The target was an HAD-IA family hydrolase from an unclassified Streptomyces.

Target sequence: MTTETTSLRNLVIFDLDGTLIDSQRVMTSSFRLAYAQTVGPGEAPVGEFLKRLGQPFPDILNELGLPGEMYEVFRQLSSARVADVVTIPEAIEACHRLRAIGVDSAVITGKDRRRTEEILAHLAIGDLFSGLVAGDDDMPGKPAPDGVLALCERQGVAPGQTVVVGDSWVDIAAGFAAGARTVACGWGMGTKAELRGAQPDVYIAHPTELFGCLHGMLAQRSVPTTSDFAS

Starting minibinder sequence: MKKKKFEDLSESQKEPVITFALVLLSAYAGKMIEEKDIEKFSPELREAFERLLDRIVADKRGVSPEEVKELVRRIR

All structures and binding outcomes described here were computed, with no affinity measurements behind them.

## Lys60 to Glu

The first variant replaced the binder's Lys60 with Glu. This loop lysine lay against the target's Phe176 and hydrogen-bonded to Gln199, including its backbone.

According to the prediction, the replacement made the binder far worse at holding the target, and the starting design remained the baseline. No reliable bound structure emerged. Glutamate is shorter, cannot donate lysine's hydrogen bonds, and would bring negative charge near the target's Asp201, any of which could have hurt.

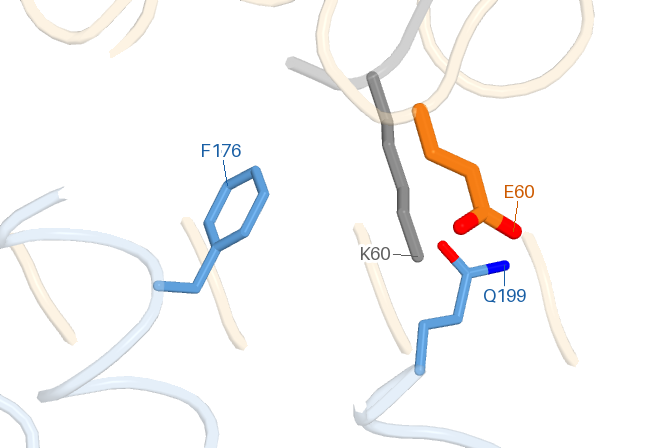
Lys60 to Glu, with the old side chain in gray, the new one in orange, and the target's Phe176 and Gln199 in blue. Each close-up shows one of several predicted models, with close polar atoms joined by dashes; the discussion ignores those that don't recur across predictions.

## Val23 to Asn

Val23, on the binder's first helix, rested on the target's Ala173 and Ala198, and was changed to Asn.

This replacement left the predicted interaction about where it had been, and it was not kept. Asn23 leaned on the target's Trp169 instead of the alanines. One contact may have paid for the others, allowing a fairly small polar residue to stand in for valine.

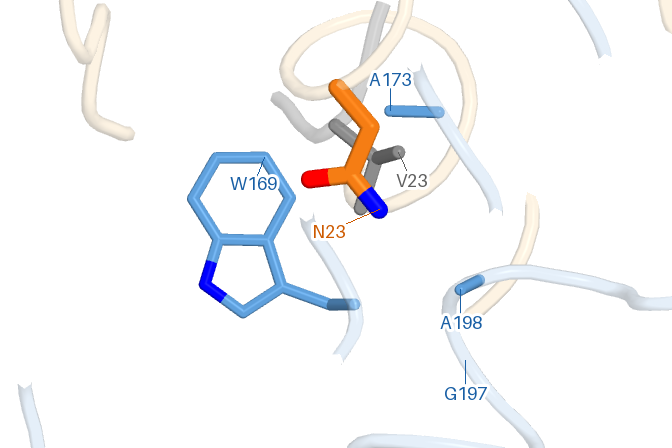
Val23 to Asn beside the target's Trp169, Ala173, Gly197 and Ala198.

## Met32 to Val

The binder's Met32 reached from a loop to the target's Lys51, Arg52 and Trp169. This variant shortened it to Val.

Predicted binding was stronger than the baseline's, and Val32 was carried forward. It kept Trp169, gave up Lys51 and Arg52, and now met the target's Glu63. A compact, branched side chain probably seated more neatly beside the tryptophan, with less flexibility to lose on binding.

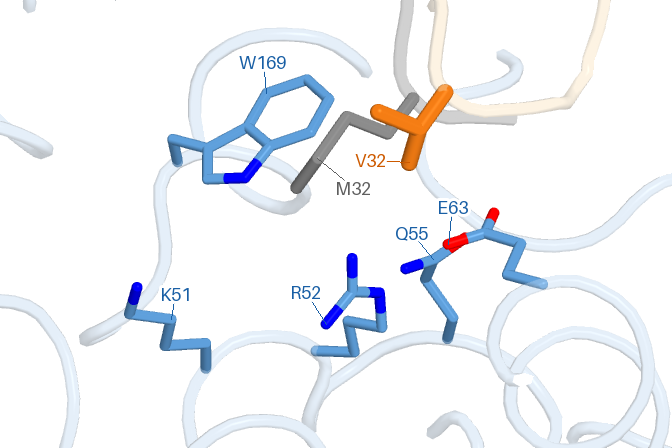
Met32 to Val among the target's Lys51, Arg52, Gln55, Glu63 and Trp169.

## Phe20 to Met

Next, the binder's Phe20 became Met. Its ring projected from the first helix onto the target's Phe176, Ala198 and Gln199.

The short version was much poorer predicted binding, so Phe20 stayed. The variant could not be placed on the target with confidence. Methionine is hydrophobic too, so the site probably depended on the broad, rigid face of the ring as well as its nonpolar character.

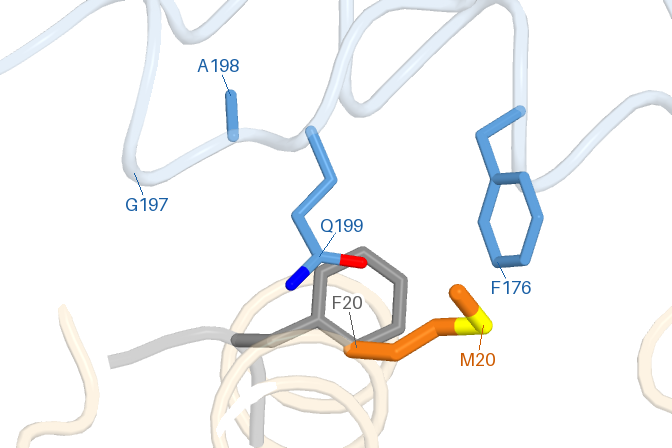
Phe20 to Met near the target's Phe176, Gly197, Ala198 and Gln199.

## Ala58 to Lys

Ala58, on the binder's third helix, had no persistent contact with the target and was replaced by Lys.

The modelled interaction kept roughly the strength of the baseline, which stayed as it was. Lys58 found no partner on the target either. Lysine suits a helix surface, and presumably it simply extended into solvent.

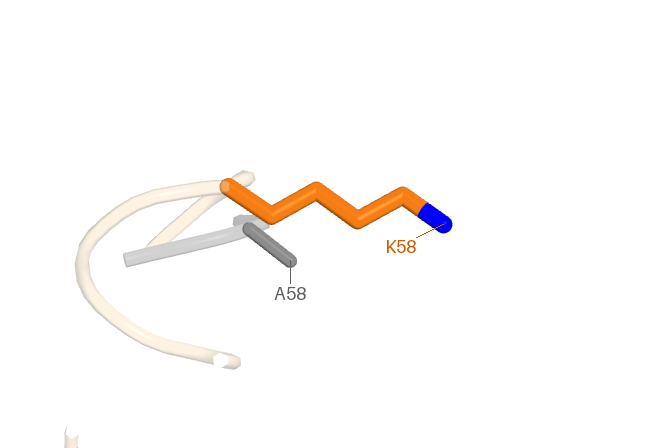
Ala58 to Lys, with no target residue near enough to be drawn.

## Leu24 to Phe

The binder's Leu24 sat one helical turn from Phe20 and shared its contact with the target's Phe176. Here it became Phe.

By the prediction, this made the binder much worse at holding the target, and it was dropped. There was no trustworthy complex to inspect. Another ring beside Phe176 may have been too bulky and rigid for a space that leucine already filled.

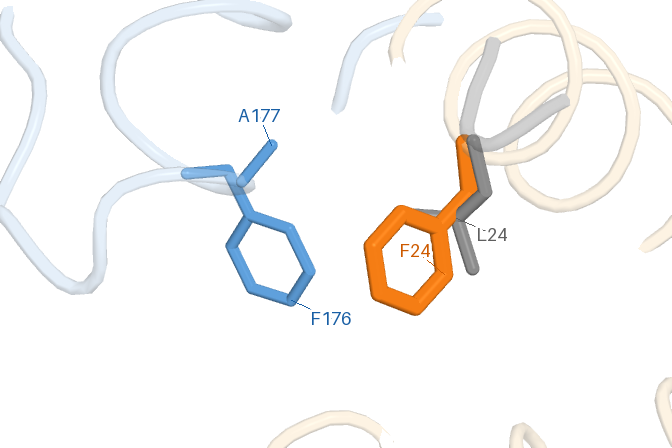
Leu24 to Phe next to the target's Phe176 and Ala177.

## Val57 to Leu

This variant changed Val57 to Leu on the binder's third helix. The valine made no lasting contact with the target.

The replacement strengthened the computed interaction and joined Val32 in the baseline. Leu57 also stayed clear of the target in this model, so contacts did not explain the gain. Leucine favors helices more than valine does and may have steadied the binder's own fold.

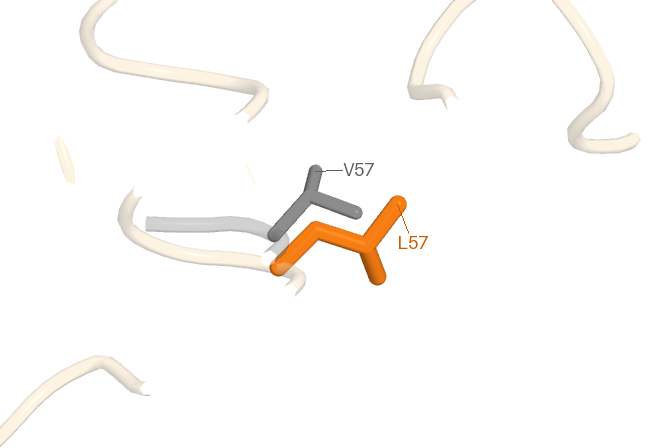
Val57 to Leu, with no target residue within drawing distance.

## Ala27 to Leu and Glu34 to Leu

Two binder residues became Leu together. Ala27, on the first helix, lay against the target's Ala173. Glu34, in a loop, had formed salt bridges with the target's Lys51 and Arg52 in the starting design but by now only grazed Arg52.

Binding of this variant was predicted to be far weaker than the baseline's, and neither replacement was kept. No dependable binding mode appeared. Contact between two alanines implies a close approach, so Leu27 may have run out of room. Losing an acid near basic target residues could also have mattered, and the two effects could not be separated.

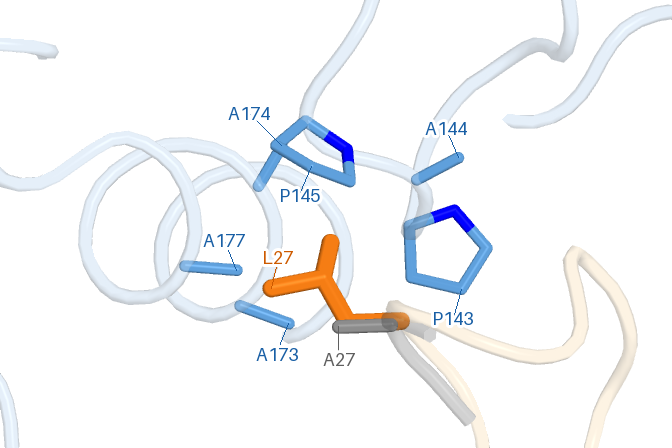
Ala27 to Leu, with the variant laid onto the earlier design's pose near the target's Pro143, Pro145, Ala173 and Ala177.

## Ala58 to Lys alongside Leu57

Ala58 to Lys came up again, now with Leu57 as its neighbor in the binder. The alanine still lay away from the target.

In short, the prediction showed no real change, and the baseline stood. Lys58 again made no stable contact, consistent with a position that had little to do with the interface.

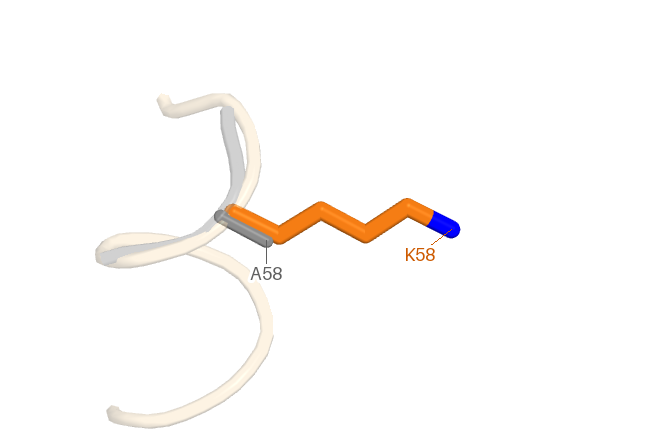
Ala58 to Lys in the Leu57 background, with no target residue close enough to show.

## Lys60 to Pro and Arg61 to Ala

This variant combined Lys60 to Pro with Arg61 to Ala. Both binder residues lay on the target's Phe176, while the lysine hydrogen-bonded to Gln199 and the arginine formed a salt bridge with Asp201.

The predicted interaction lost a great deal of strength, and the pair was discarded. The binder had no convincing placement on the target. The replacements removed the loop's long side chains and their positive charges, and proline may also have reshaped its backbone. Neither could be blamed alone.

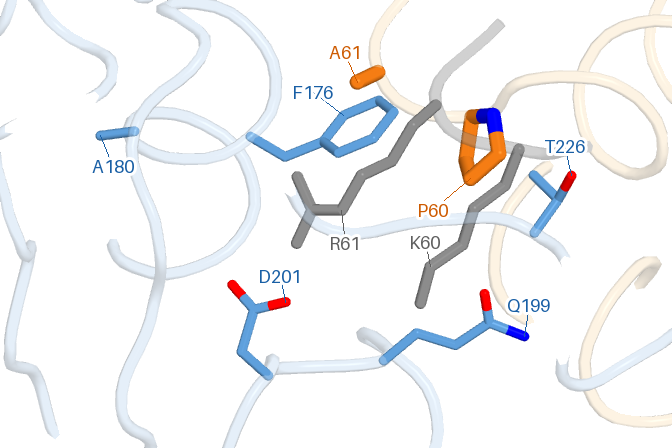
Lys60 to Pro and Arg61 to Ala near the target's Phe176, Ala180, Gln199 and Asp201.

## Arg61 to Glu

Here the binder's Arg61 alone was changed, to Glu. The arginine ran across the target's Phe176 and paired with Asp201.

According to the prediction, the binder became far worse at holding the target, so Arg61 was retained. Glu61 sat close to Asp201, putting like charges where the salt bridge had been. Repulsion, together with the lost pairing, was the likely cause.

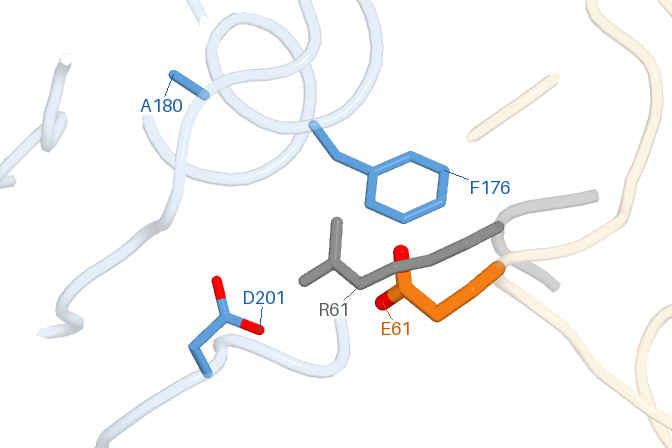
Arg61 to Glu beside the target's Phe176, Ala180 and Asp201.

## Pro16 to Leu and Ala58 to Lys

Pro16 to Leu, in the binder's first helix, was combined with Ala58 to Lys. The proline only brushed the target's Gln199, and the alanine had no regular partner on the target.

Together they strengthened the predicted interaction, and both entered the baseline. Leu16 lay against the target's Arg196 and Phe229, the latter in a loop near the C-terminus. The binder's Val17 and Ile56 now met Phe229 as well, and in this new baseline Phe20 and Leu57 also reached it.

Lys58 still made no consistent contact and had twice been neutral alone, which pointed to Leu16 as the likelier source of the gain. It probably helped complete a hydrophobic cradle for Phe229, and removing proline may also have regularized the helix.

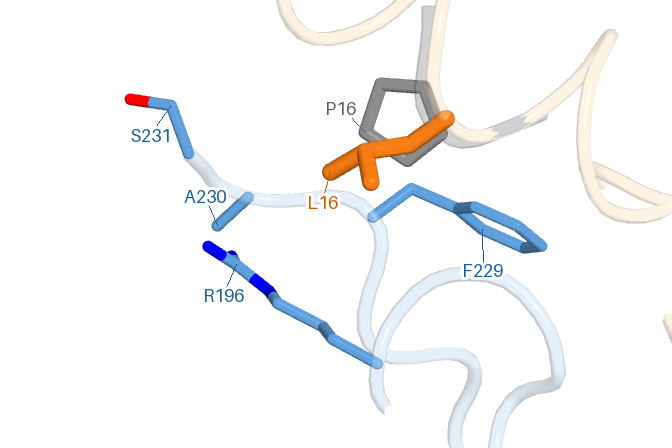
Pro16 to Leu with the target's Arg196, Phe229, Ala230 and Ser231.

## Val32 to Leu

The binder's Val32, which touched the target's Glu63 and Trp169, was lengthened to Leu.

This variant's computed binding was weaker than the baseline's, and Val32 stayed. Leu32 kept Trp169 but lost Glu63, while the binder's Glu34 regained its salt bridge with the target's Lys51. That resembled the arrangement with Met32, suggesting that longer side chains held the loop in a less favorable position for which the salt bridge did not compensate.

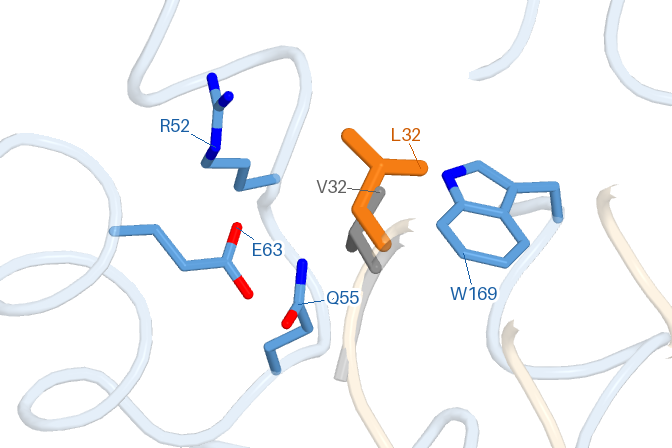
Val32 to Leu among the target's Arg52, Gln55, Glu63 and Trp169.

## Phe20 to Tyr and Ile56 to Leu

Phe20 to Tyr was paired with Ile56 to Leu. The binder's Phe20 contacted the target's Phe176, Ala198, Gln199 and Phe229, and Ile56 met Phe229 from the third helix.

The short version was a large drop in expected binding, and neither was kept. The modelling did not settle on a credible complex. Tyrosine's hydroxyl may have lacked space or a partner, or leucine's different branching may have disturbed the packing around Phe229. The variant could not distinguish these possibilities.

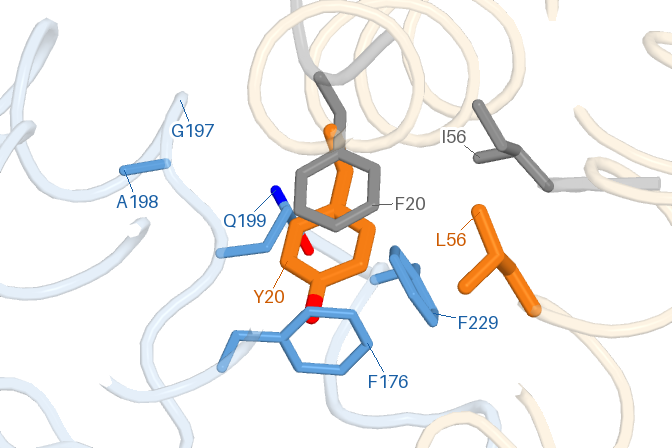
Phe20 to Tyr and Ile56 to Leu near the target's Phe176, Ala198, Gln199 and Phe229.

## Phe20 to Leu and Leu57 to Ala

This variant shrank two binder residues, Phe20 to Leu and Leu57 to Ala. Both touched the target's Phe229, and Phe20 also covered Phe176, Ala198 and Gln199.

The modelled interaction fell far below the baseline's, and both replacements were set aside. No bound arrangement could be trusted. Together they probably left the hydrophobic patch underfilled. That agreed with the result for Met20, though the loss of Leu57 could have contributed too.

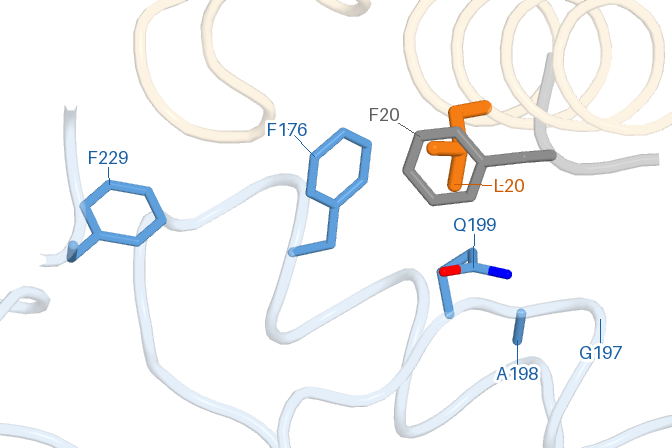
Phe20 to Leu beside the target's Phe176, Ala198, Gln199 and Phe229.

## Val23 to Leu

The binder's Val23, by now in contact with the target's Trp169, Ala173 and Ala198, was replaced by Leu.

The prediction made this binder much worse at holding the target, and the valine was retained. Leu23 touched the same residues, but elsewhere the binder's Leu16 lost the target's Phe229 and Lys60 no longer lay against Gln199. The larger side chain may have wedged the helix out of position. Since the smaller Asn had been tolerated in the starting design, size appeared to matter more here than hydrophobicity.

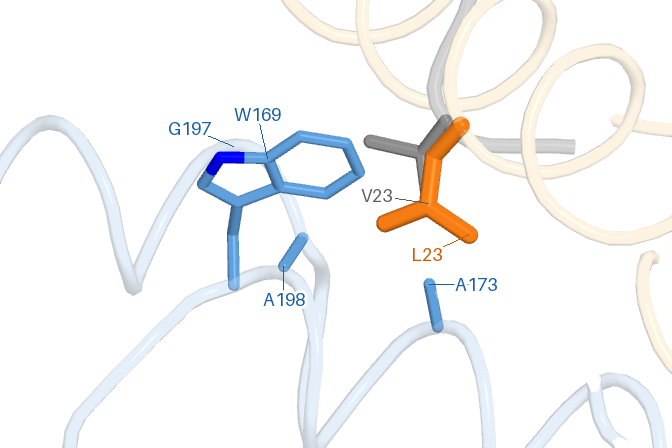
Val23 to Leu against the target's Trp169, Ala173, Gly197 and Ala198.

## Val32 to Asp and Ile56 to Tyr

Val32 to Asp came together with Ile56 to Tyr. The binder's Val32 rested on the target's Glu63 and Trp169, and Ile56 on Phe229.

The pair greatly weakened the predicted interaction and was not carried forward. The variant's position on the target was uncertain. Asp32 would bring negative charge toward Glu63, and Tyr56 might crowd Phe229, so either or both could have been responsible.

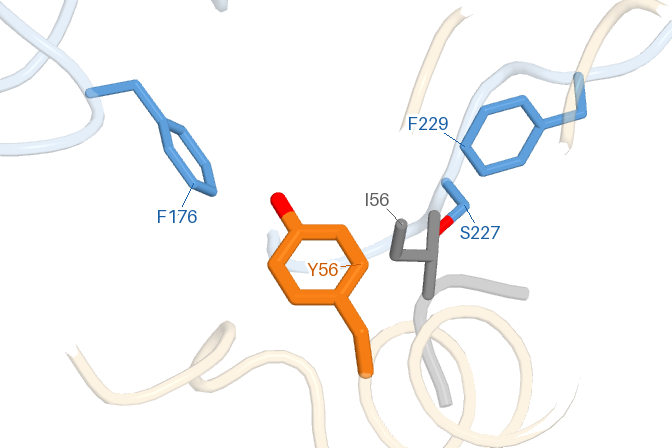
Ile56 to Tyr, with the variant laid onto the earlier design's pose near the target's Phe176, Ser227 and Phe229.

## The final design and what the target wants

The best design overall carried Pro16 to Leu, Met32 to Val, Val57 to Leu and Ala58 to Lys. Its predicted binding was far better than that of the starting design, and its interface was modelled with confidence.

Final sequence: MKKKKFEDLSESQKELVITFALVLLSAYAGKVIEEKDIEKFSPELREAFERLLDRILKDKRGVSPEEVKELVRRIR

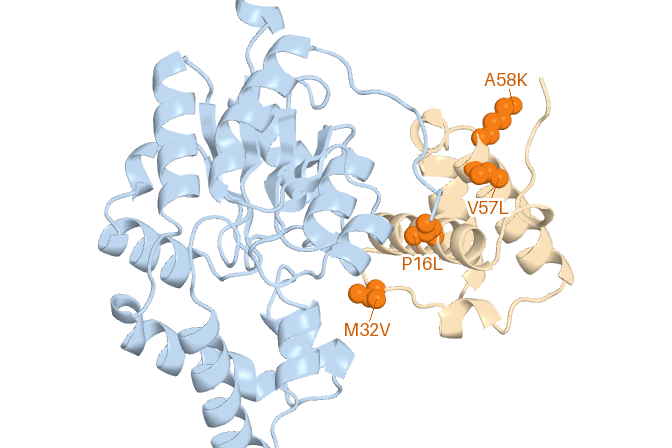
The whole final complex, with the target in pale blue, the binder in pale orange, and side chains that differ from the start as orange spheres.

The predictions favored a closely fitted hydrophobic face on the binder's first helix. Phe20 and Leu24 lay against the target's Phe176, and small residues at 23 and 27 faced Ala173. The binder's Thr19, Ser26 and Tyr28 added contacts with the target's Gly197, Trp169 and Ala177, respectively, but were never varied.

Around that core, the predictions favored aliphatic binder residues at 16, 17, 56 and 57 to enclose the target's Phe229, and a compact valine at 32 beside Trp169 and Glu63. They also favored long, positive side chains in the loop crossing Phe176, with the binder's Lys60 toward Gln199 and Arg61 paired with Asp201. Position 58 accepted either Ala or Lys.

The clearest things to avoid, on these predictions, were acids at binder positions 60 and 61, loss of the ring at 20, and extra bulk at 23, 24 or 32. Larger residues at 27 and 56, tyrosine at 20 and an acid at 32 were also suspect, although each was seen only alongside another replacement.